# Minibinder design review: cold shock domain-containing protein

The target is a cold shock domain-containing protein from Lachnospiraceae.

Target sequence: MQGTVKNFGKSYGFICGENDKEYFVHYSNLKAGYKRLHSGDYVEFTPEENDKGLIAVNVVPVLTLKMMKDKARKENLYLKPRKDMFGITVWLVVDQNDVIQAGEQEGMSLRELNEYFS

Starting binder sequence: MSEEERRRFWARLNRLFRLLDERYELLEEYRRDPNVSEAAIEQVLREIERLKRRIIRLVARYYPGYAAALLAALEEEEEEEQ

Here is the predicted structure of the unmutated complex.
Amino acid sequence: MQGTVKNFGKSYGFICGENDKEYFVHYSNLKAGYKRLHSGDYVEFTPEENDKGLIAVNVVPVLTLKMMKDKARKENLYLKPRKDMFGITVWLVVDQNDVIQAGEQEGMSLRELNEYFS
Amino acid sequence: MSEEERRRFWARLNRLFRLLDERYELLEEYRRDPNVSEAAIEQVLREIERLKRRIIRLVARYYPGYAAALLAALEEEEEEEQ
Repeated sequence: MQGTVKNFGKSYGFICGENDKEYFVHYSNLKAGYKRLHSGDYVEFTPEENDKGLIAVNVVPVLTLKMMKDKARKENLYLKPRKDMFGITVWLVVDQNDVIQAGEQEGMSLRELNEYFS
Repeated sequence: MSEEERRRFWARLNRLFRLLDERYELLEEYRRDPNVSEAAIEQVLREIERLKRRIIRLVARYYPGYAAALLAALEEEEEEEQ
């Protein structure tokens, strides 16, 4: 299952799955080599249910800000962070003169950026 | 819970996570600086504690099923910070 990280503190946070359900994630359930997530990260995870709620395990980032920054740089474009109405990180696409090219009204998720630069 | 209440909850929770992250960054900066007083470090730790308590209360109100897992994670963090 894929989803977007809503928030992640030092050791835990929440992911909104593609089914619009929230999954609790603890850092111990990230795949090896990952210690934390960031708001707006696009992840793949295994959904599980226990007696305390829905949890995400085997979590791995699949779209990252670094990937989108690299794509934007090839077109002389830059990404500016904003927060959506839920407080999740989204981005504006701007040029070297700070002129907005995309995302003006609501910002763009990493999925939307990936499609924009494809 | 109404759609508007859900949006307000996640916005407020995400703000608390951001504030907490900023406090952890400040704590790391203070601990690396030999000129920062012990009292200043203690103040940052108290602010972190208050933010963690606000997060627990907010989550317990709207998603009580996660409250036990969240409390356990926060207790682990506190043990590592001592």

All structures and binding changes described here are computational predictions, not experimental observations.

## R7I, Y24F and A69L

Following R7I, Y24F and A69L, the binder is predicted to bind more strongly than the starting design. On helix 1, Ile7 keeps arginine's packing against target Met85 and Phe86, and binder Phe24 stays against target Lys10. On helix 3, Leu69 retains alanine's contact with target Phe24 and also reaches Lys52. That extra coverage may help, though no swap is tested alone. All three carry forward.

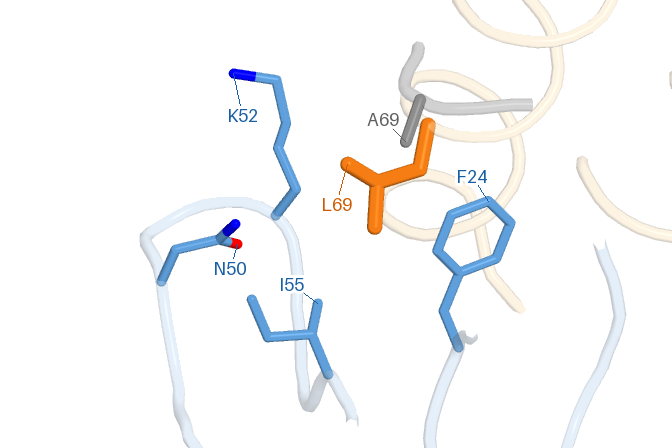
A69L beside target Phe24 and Lys52, with the old side chain gray, the new one orange and target residues blue. Throughout, dashed lines are the polar contacts of just the one model drawn; some don't hold up in repeat predictions, and the text doesn't count them.

## R6Q, N14H and R18M

The R6Q, N14H and R18M mutant has far lower predicted affinity than the best design so far, and is dropped. It cannot be placed reliably on the target. Before these helix 1 swaps, Arg6 pairs with target Glu22, Arg18 lies against target Lys83, and Asn14 hydrogen-bonds to target Asn7 and the backbone of Lys6, Phe86 and Gly87. Histidine may be too bulky for that site.

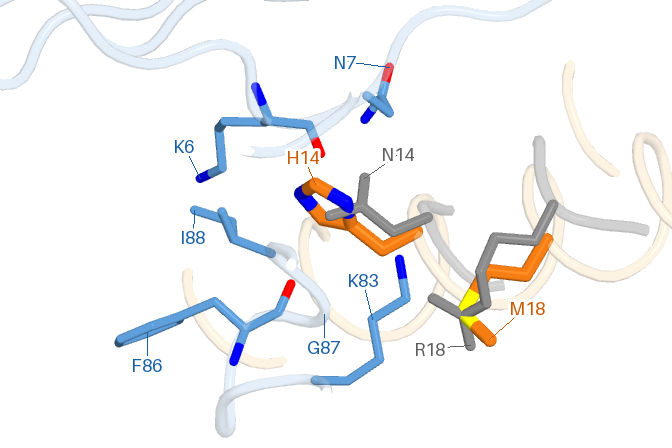
N14H and R18M near target Asn7, Lys83, Phe86 and Gly87.

## I7L, E76Y and E77A

I7L, E76Y and E77A leave a weaker predicted binder and are not kept. Leu7 still meets target Met85 and Phe86. On helix 3, Tyr76 trades a hydrogen bond to target His26 for packing on His26 and Tyr27, while Ala77 loses target Lys10 and only grazes Ser11. Removing the glutamates from this polar patch is a plausible cost.

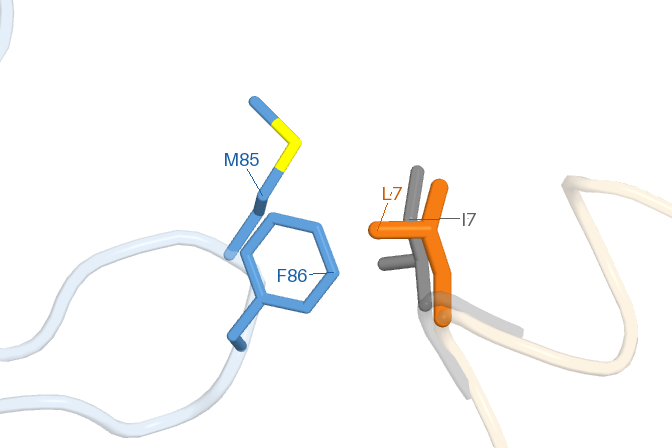
I7L beside target Met85 and Phe86.

## Y66F

With Y66F in place, the binder is expected to bind better, and the swap is kept. Tyr66, on helix 3, packs against target Phe14, Phe24, Gly53 and Leu54 and hydrogen-bonds to the backbone of Glu22 and Leu54. Phe66 gives up those bonds and sits against target Phe14, Glu22 and Phe24, while binder Phe17 gains contact with target Phe8. This aromatic patch seems to prefer a plain ring, perhaps because burying the hydroxyl costs more than its bonds repay.

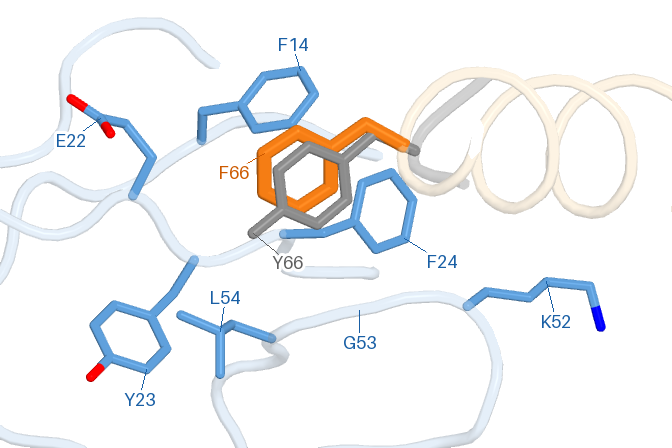
Y66F among target Phe14, Glu22, Phe24 and Leu54.

## R6K, A11V and L70E

Predicted binding drops sharply given R6K, A11V and L70E, so none is retained. The mutant has no dependable bound structure. Binder Leu70 lies on target Tyr12, Phe14 and Phe24, where glutamate would probably bury a charge. Valine might also crowd the backbone hydrogen bond between binder Ala11 and target Phe86, whereas R6K preserves the charge facing target Glu22.

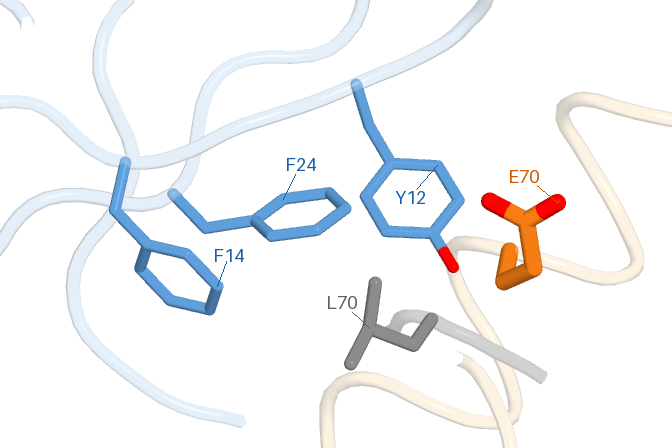
L70E with target Tyr12, Phe14 and Phe24.

## F66A

Following F66A, the modelled binder binds far more weakly, and Phe66 stays. Alanine touches target Phe14 but no longer reaches Glu22 or Phe24. Elsewhere, binder Leu70 loses target Phe14, and binder Asn14 loses its bond to the target Gly87 backbone. The ring appears both to fill the aromatic patch and to steady the wider interface.

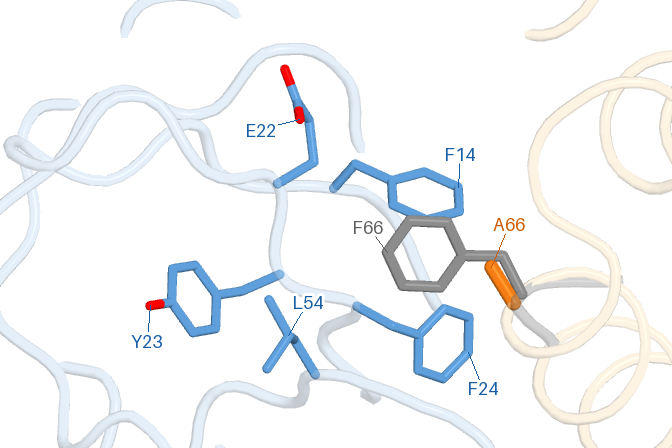
F66A among target Phe14, Glu22 and Phe24.

## R6L and L13F

The R6L and L13F mutant has lower computed affinity than the best design so far and is set aside. Leu6 forfeits the salt bridge to target Glu22 and merely brushes Phe86. On helix 1, Phe13 meets target Phe14 as leucine does. Binder Glu77 gains contact with target Ser11, but binder Asn14 loses its bond to target Gly87. The larger ring may shift the helix, although the swaps are not separated.

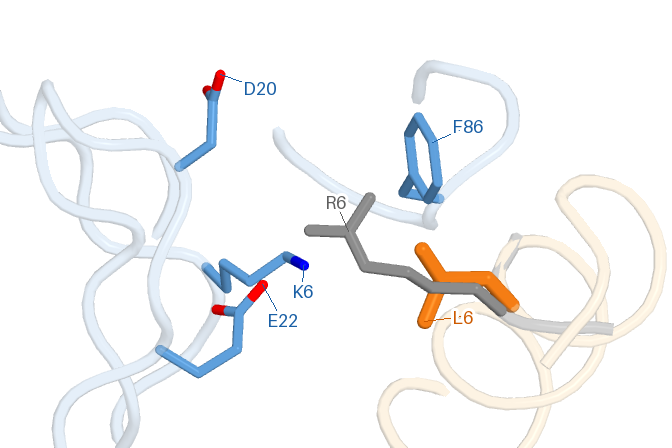
R6L near target Lys6, Glu22 and Phe86.

## N14T and F17L

N14T and F17L leave an about equally good binder in the prediction, and the pair is not adopted. Thr14 keeps the hydrogen bond to target Asn7 but lacks asparagine's backbone bonds. On helix 1, Leu17 holds target Asn7 and Tyr12 while releasing Phe8 and Gly9. Packing on target Lys83 and Phe24 also thins, possibly offset by a new bond from binder Glu77 to the target Ser11 backbone.

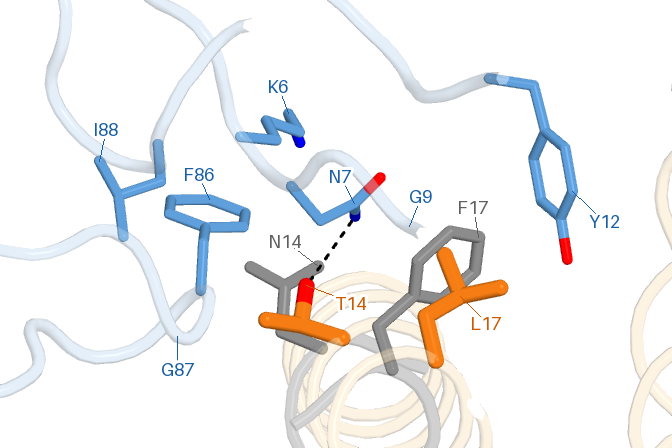
N14T and F17L near target Asn7, Gly9, Tyr12 and Gly87.

## R6P, L69E and E77K

With R6P, L69E and E77K in place, the binder is expected to bind far worse, and the mutant is discarded. Its position on the target is uncertain, but each swap has a possible liability. Proline can disturb helix 1, Glu69 puts charge where leucine covers target Phe24, and Lys77 brings a like charge toward target Lys10.

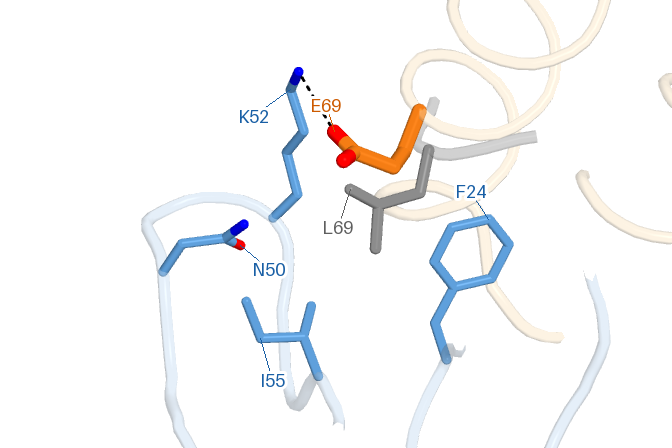
L69E beside target Phe24 and Lys52.

## L13K, F17Y and L69P

Computed binding falls steeply given L13K, F17Y and L69P, and none carries forward. No trustworthy complex emerges, leaving only the old contacts as a guide. Lys13 would place charge against target Phe14, Tyr17 would add a hydroxyl near target Asn7 and Tyr12, and Pro69 could kink helix 3 where it meets target Phe24.

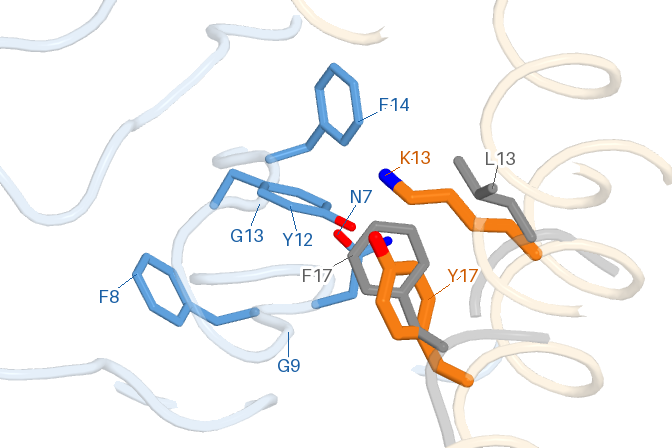
F17Y and L13K, laid onto the earlier design's pose, near target Asn7, Tyr12 and Phe14.

## E81L

Following E81L, the binder is predicted to bind about as strongly as before, and Glu81 stays. Near the end of helix 3, this glutamate forms a salt bridge with target Lys10, while leucine finds no lasting partner. The bridge seems to add little, as is common for charge pairs at flexible helix ends.

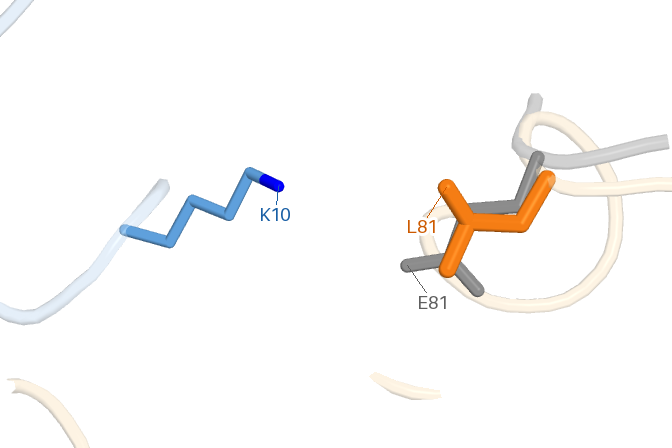
E81L near target Lys10.

## R6H

The R6H mutant has a modelled affinity similar to that of the best design so far and is not taken up. His6 only skims target Lys6, Glu22 and Phe86. Arginine's attraction to target Glu22 comes with repulsion from target Lys6, so losing both may roughly cancel. This also suggests that the lost bridge alone does not explain the R6L and L13F result.

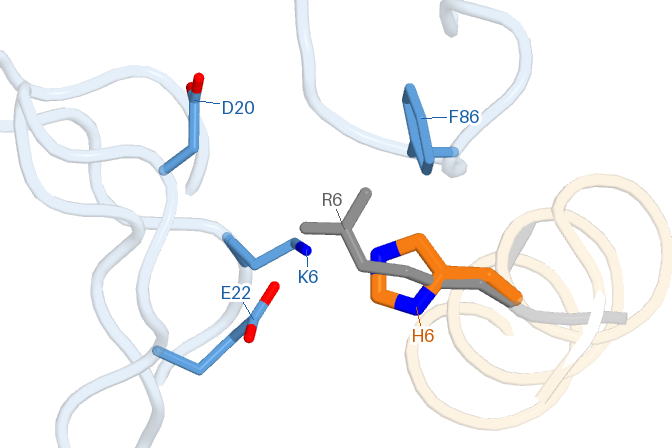
R6H near target Lys6, Glu22 and Phe86.

## N14T and L70V

N14T and L70V make a stronger predicted binder, and both carry forward. Thr14 again bonds to target Asn7 without asparagine's backbone bonds. Val70 stays on target Tyr12 and Phe14 but leaves Phe24. Binder Phe17 gains target Gly13, and binder Glu77 gains packing and a backbone bond at target Ser11. The smaller side chains may let the helices settle better. N14T brings no gain alongside F17L, so its partner swap seems to matter.

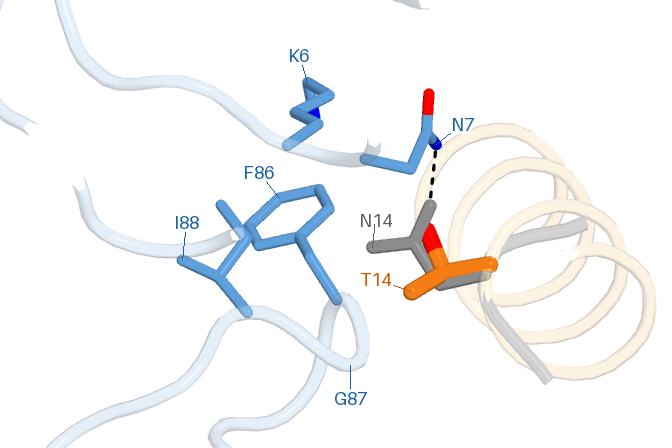
N14T among target Lys6, Asn7, Phe86 and Gly87.

## D21G

With D21G in place, the binder is expected to bind about the same, and Asp21 remains. In the best design so far, this helix 1 aspartate makes only glancing contact with target Phe8, Gly9 and Arg36. Glycine makes no persistent contact, but there is apparently little to lose.

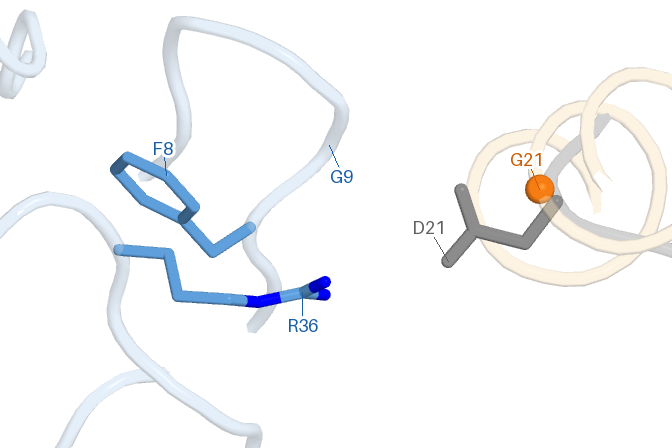
D21G near target Phe8, Gly9 and Arg36.

## F17L, R18E and I55V

Predicted binding rises given F17L, R18E and I55V, and all three are kept. Glu18 turns a like-charge encounter with target Lys83 into a salt bridge. Leu17 keeps target Asn7, Gly9 and Tyr12 but loses Phe8 and Gly13. On helix 2, Val55 is as marginal to target Tyr12 as isoleucine, while binder Val70 gains target Phe24. The charge reversal is an appealing explanation, but no mutant isolates it.

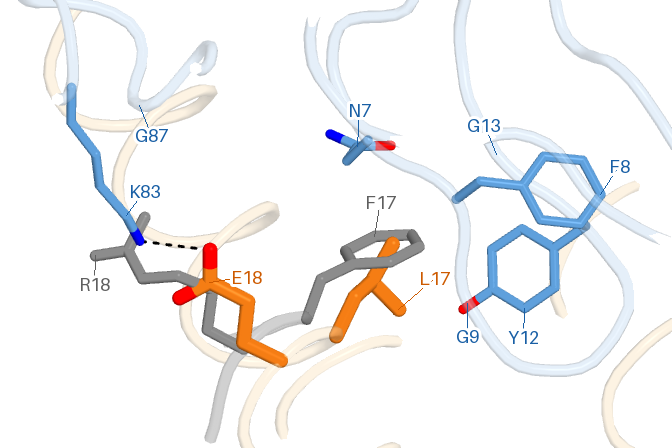
F17L and R18E near target Asn7, Gly9, Tyr12 and Lys83.

## E77K

Following E77K, the modelled binder binds more weakly, so Glu77 stays. Glutamate hydrogen-bonds to the side chain and backbone of target Ser11. Lysine loses those bonds and sets positive charge against target Lys10, which leaves binder Glu81 and engages binder Asp21 and Glu28. These new contacts apparently fail to compensate.

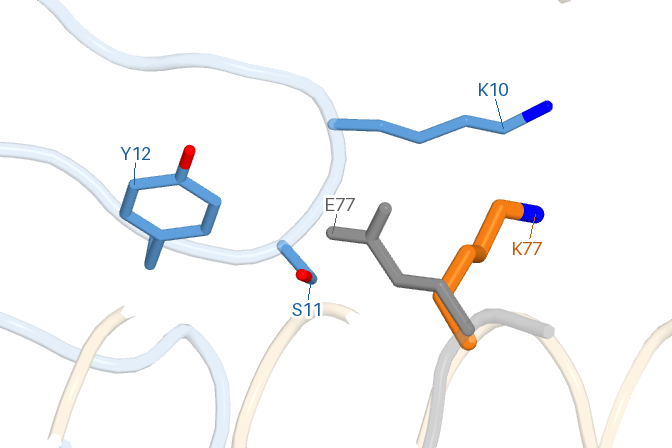
E77K beside target Lys10, Ser11 and Tyr12.

## E3P

The E3P mutant is similar in predicted affinity to the best design so far and is not kept. Binder Glu3 hardly reaches target Phe86, and proline has no stable contact. Proline is probably tolerated here because the first turn of a helix does not need its backbone amides as hydrogen-bond donors.

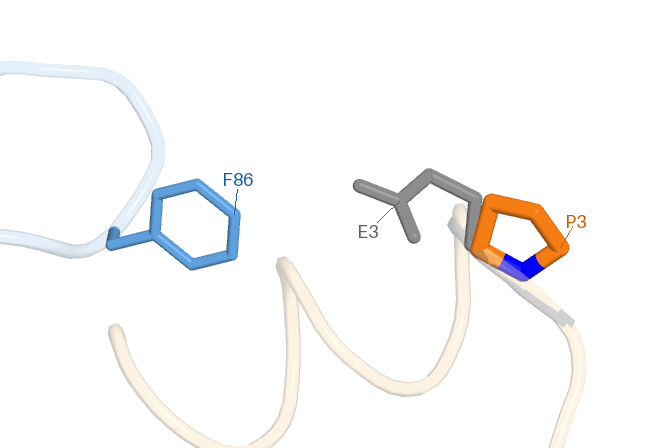
E3P near target Phe86.

## E77M

E77M leaves a weaker binder in the prediction and is dropped. Methionine still lies against target Lys10 and Ser11 but loses the hydrogen bonds, and Lys10 again exchanges binder Glu81 for Asp21 and Glu28. Since a neutral side chain also falls short, the Ser11 bonds and the negative charge probably matter beyond simply avoiding repulsion.

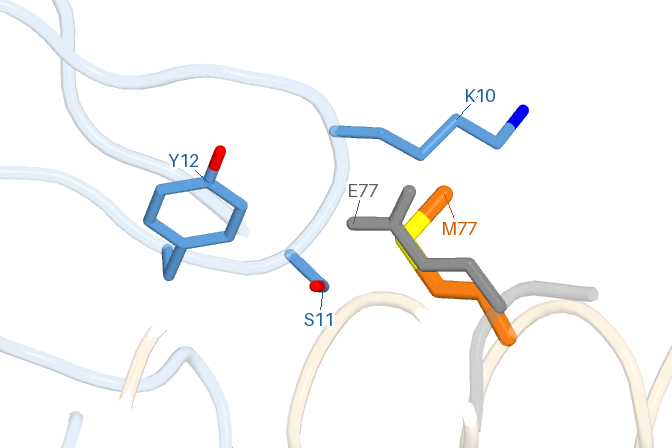
E77M beside target Lys10, Ser11 and Tyr12.

## I7R, D21G and V55I

With I7R, D21G and V55I in place, the binder is expected to bind worse, and none is kept. Arg7 meets target Met85 and Phe86 as isoleucine does, and Ile55 remains at the fringe of target Tyr12. Binder Asp21 now has a salt bridge to target Arg36, so glycine may cost more than it did earlier. Returning charge to the nonpolar contact at binder position 7 could also contribute.

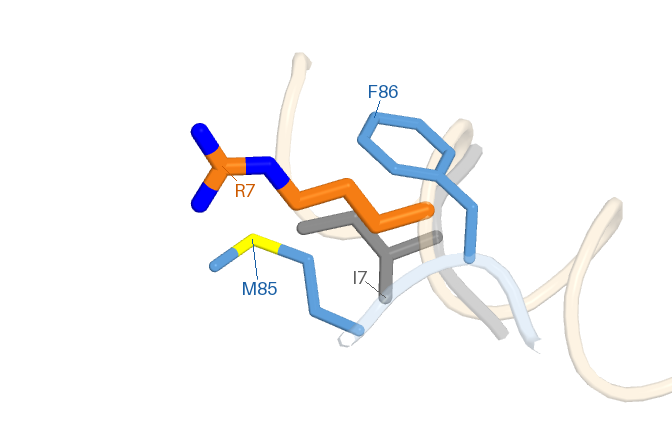
I7R beside target Met85 and Phe86.

## The resulting design and what the target wants

The best design overall comes from the F17L, R18E and I55V mutant, which also carries R7I, N14T, Y24F, Y66F, A69L and L70V. It is predicted to bind far better than the start, with a confidently modelled interface.

Final sequence: MSEEERIRFWARLTRLLELLDERFELLEEYRRDPNVSEAAIEQVLREIERLKRRVIRLVARYYPGFAALVLAALEEEEEEEQ

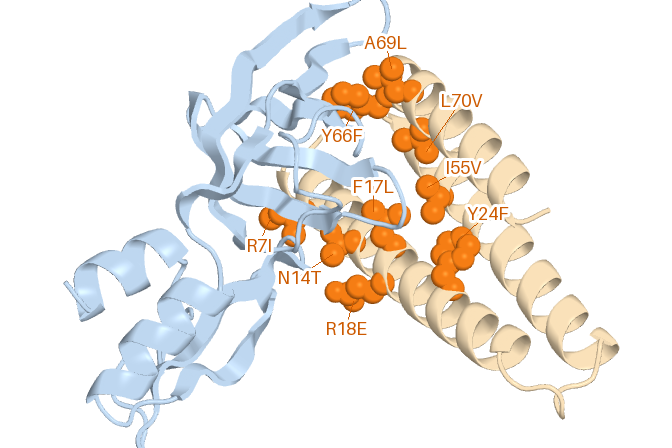
The final complex, with the target pale blue, the binder pale orange and side chains that differ from the start as orange spheres.

The predictions favor nonpolar cover over target Tyr12, Phe14 and Phe24, supplied by binder Trp10, Leu13, Leu17, Phe66, Leu69 and Val70. The evidence is clearest at position 66, where phenylalanine outperforms tyrosine and far outperforms alanine. Binder Ile7 and Ala11 cover target Phe86, and a compact polar residue at binder position 14 suits target Asn7, though these preferences rest on combined swaps.

Around this core, the predictions favor acidic binder residues: most clearly Glu77 at target Lys10 and Ser11, and more tentatively Glu18 at target Lys83, Asp21 at target Arg36 and Glu76 at target His26. Binder positions 3, 6 and 81 each tolerate the single swap tried. The predictions argue against shrinking Phe66 or replacing Glu77 and, from combined swaps only, against charge at positions 13, 69 and 70, added bulk at 11, 13 and 14, and proline beyond the first turn of either contacting helix.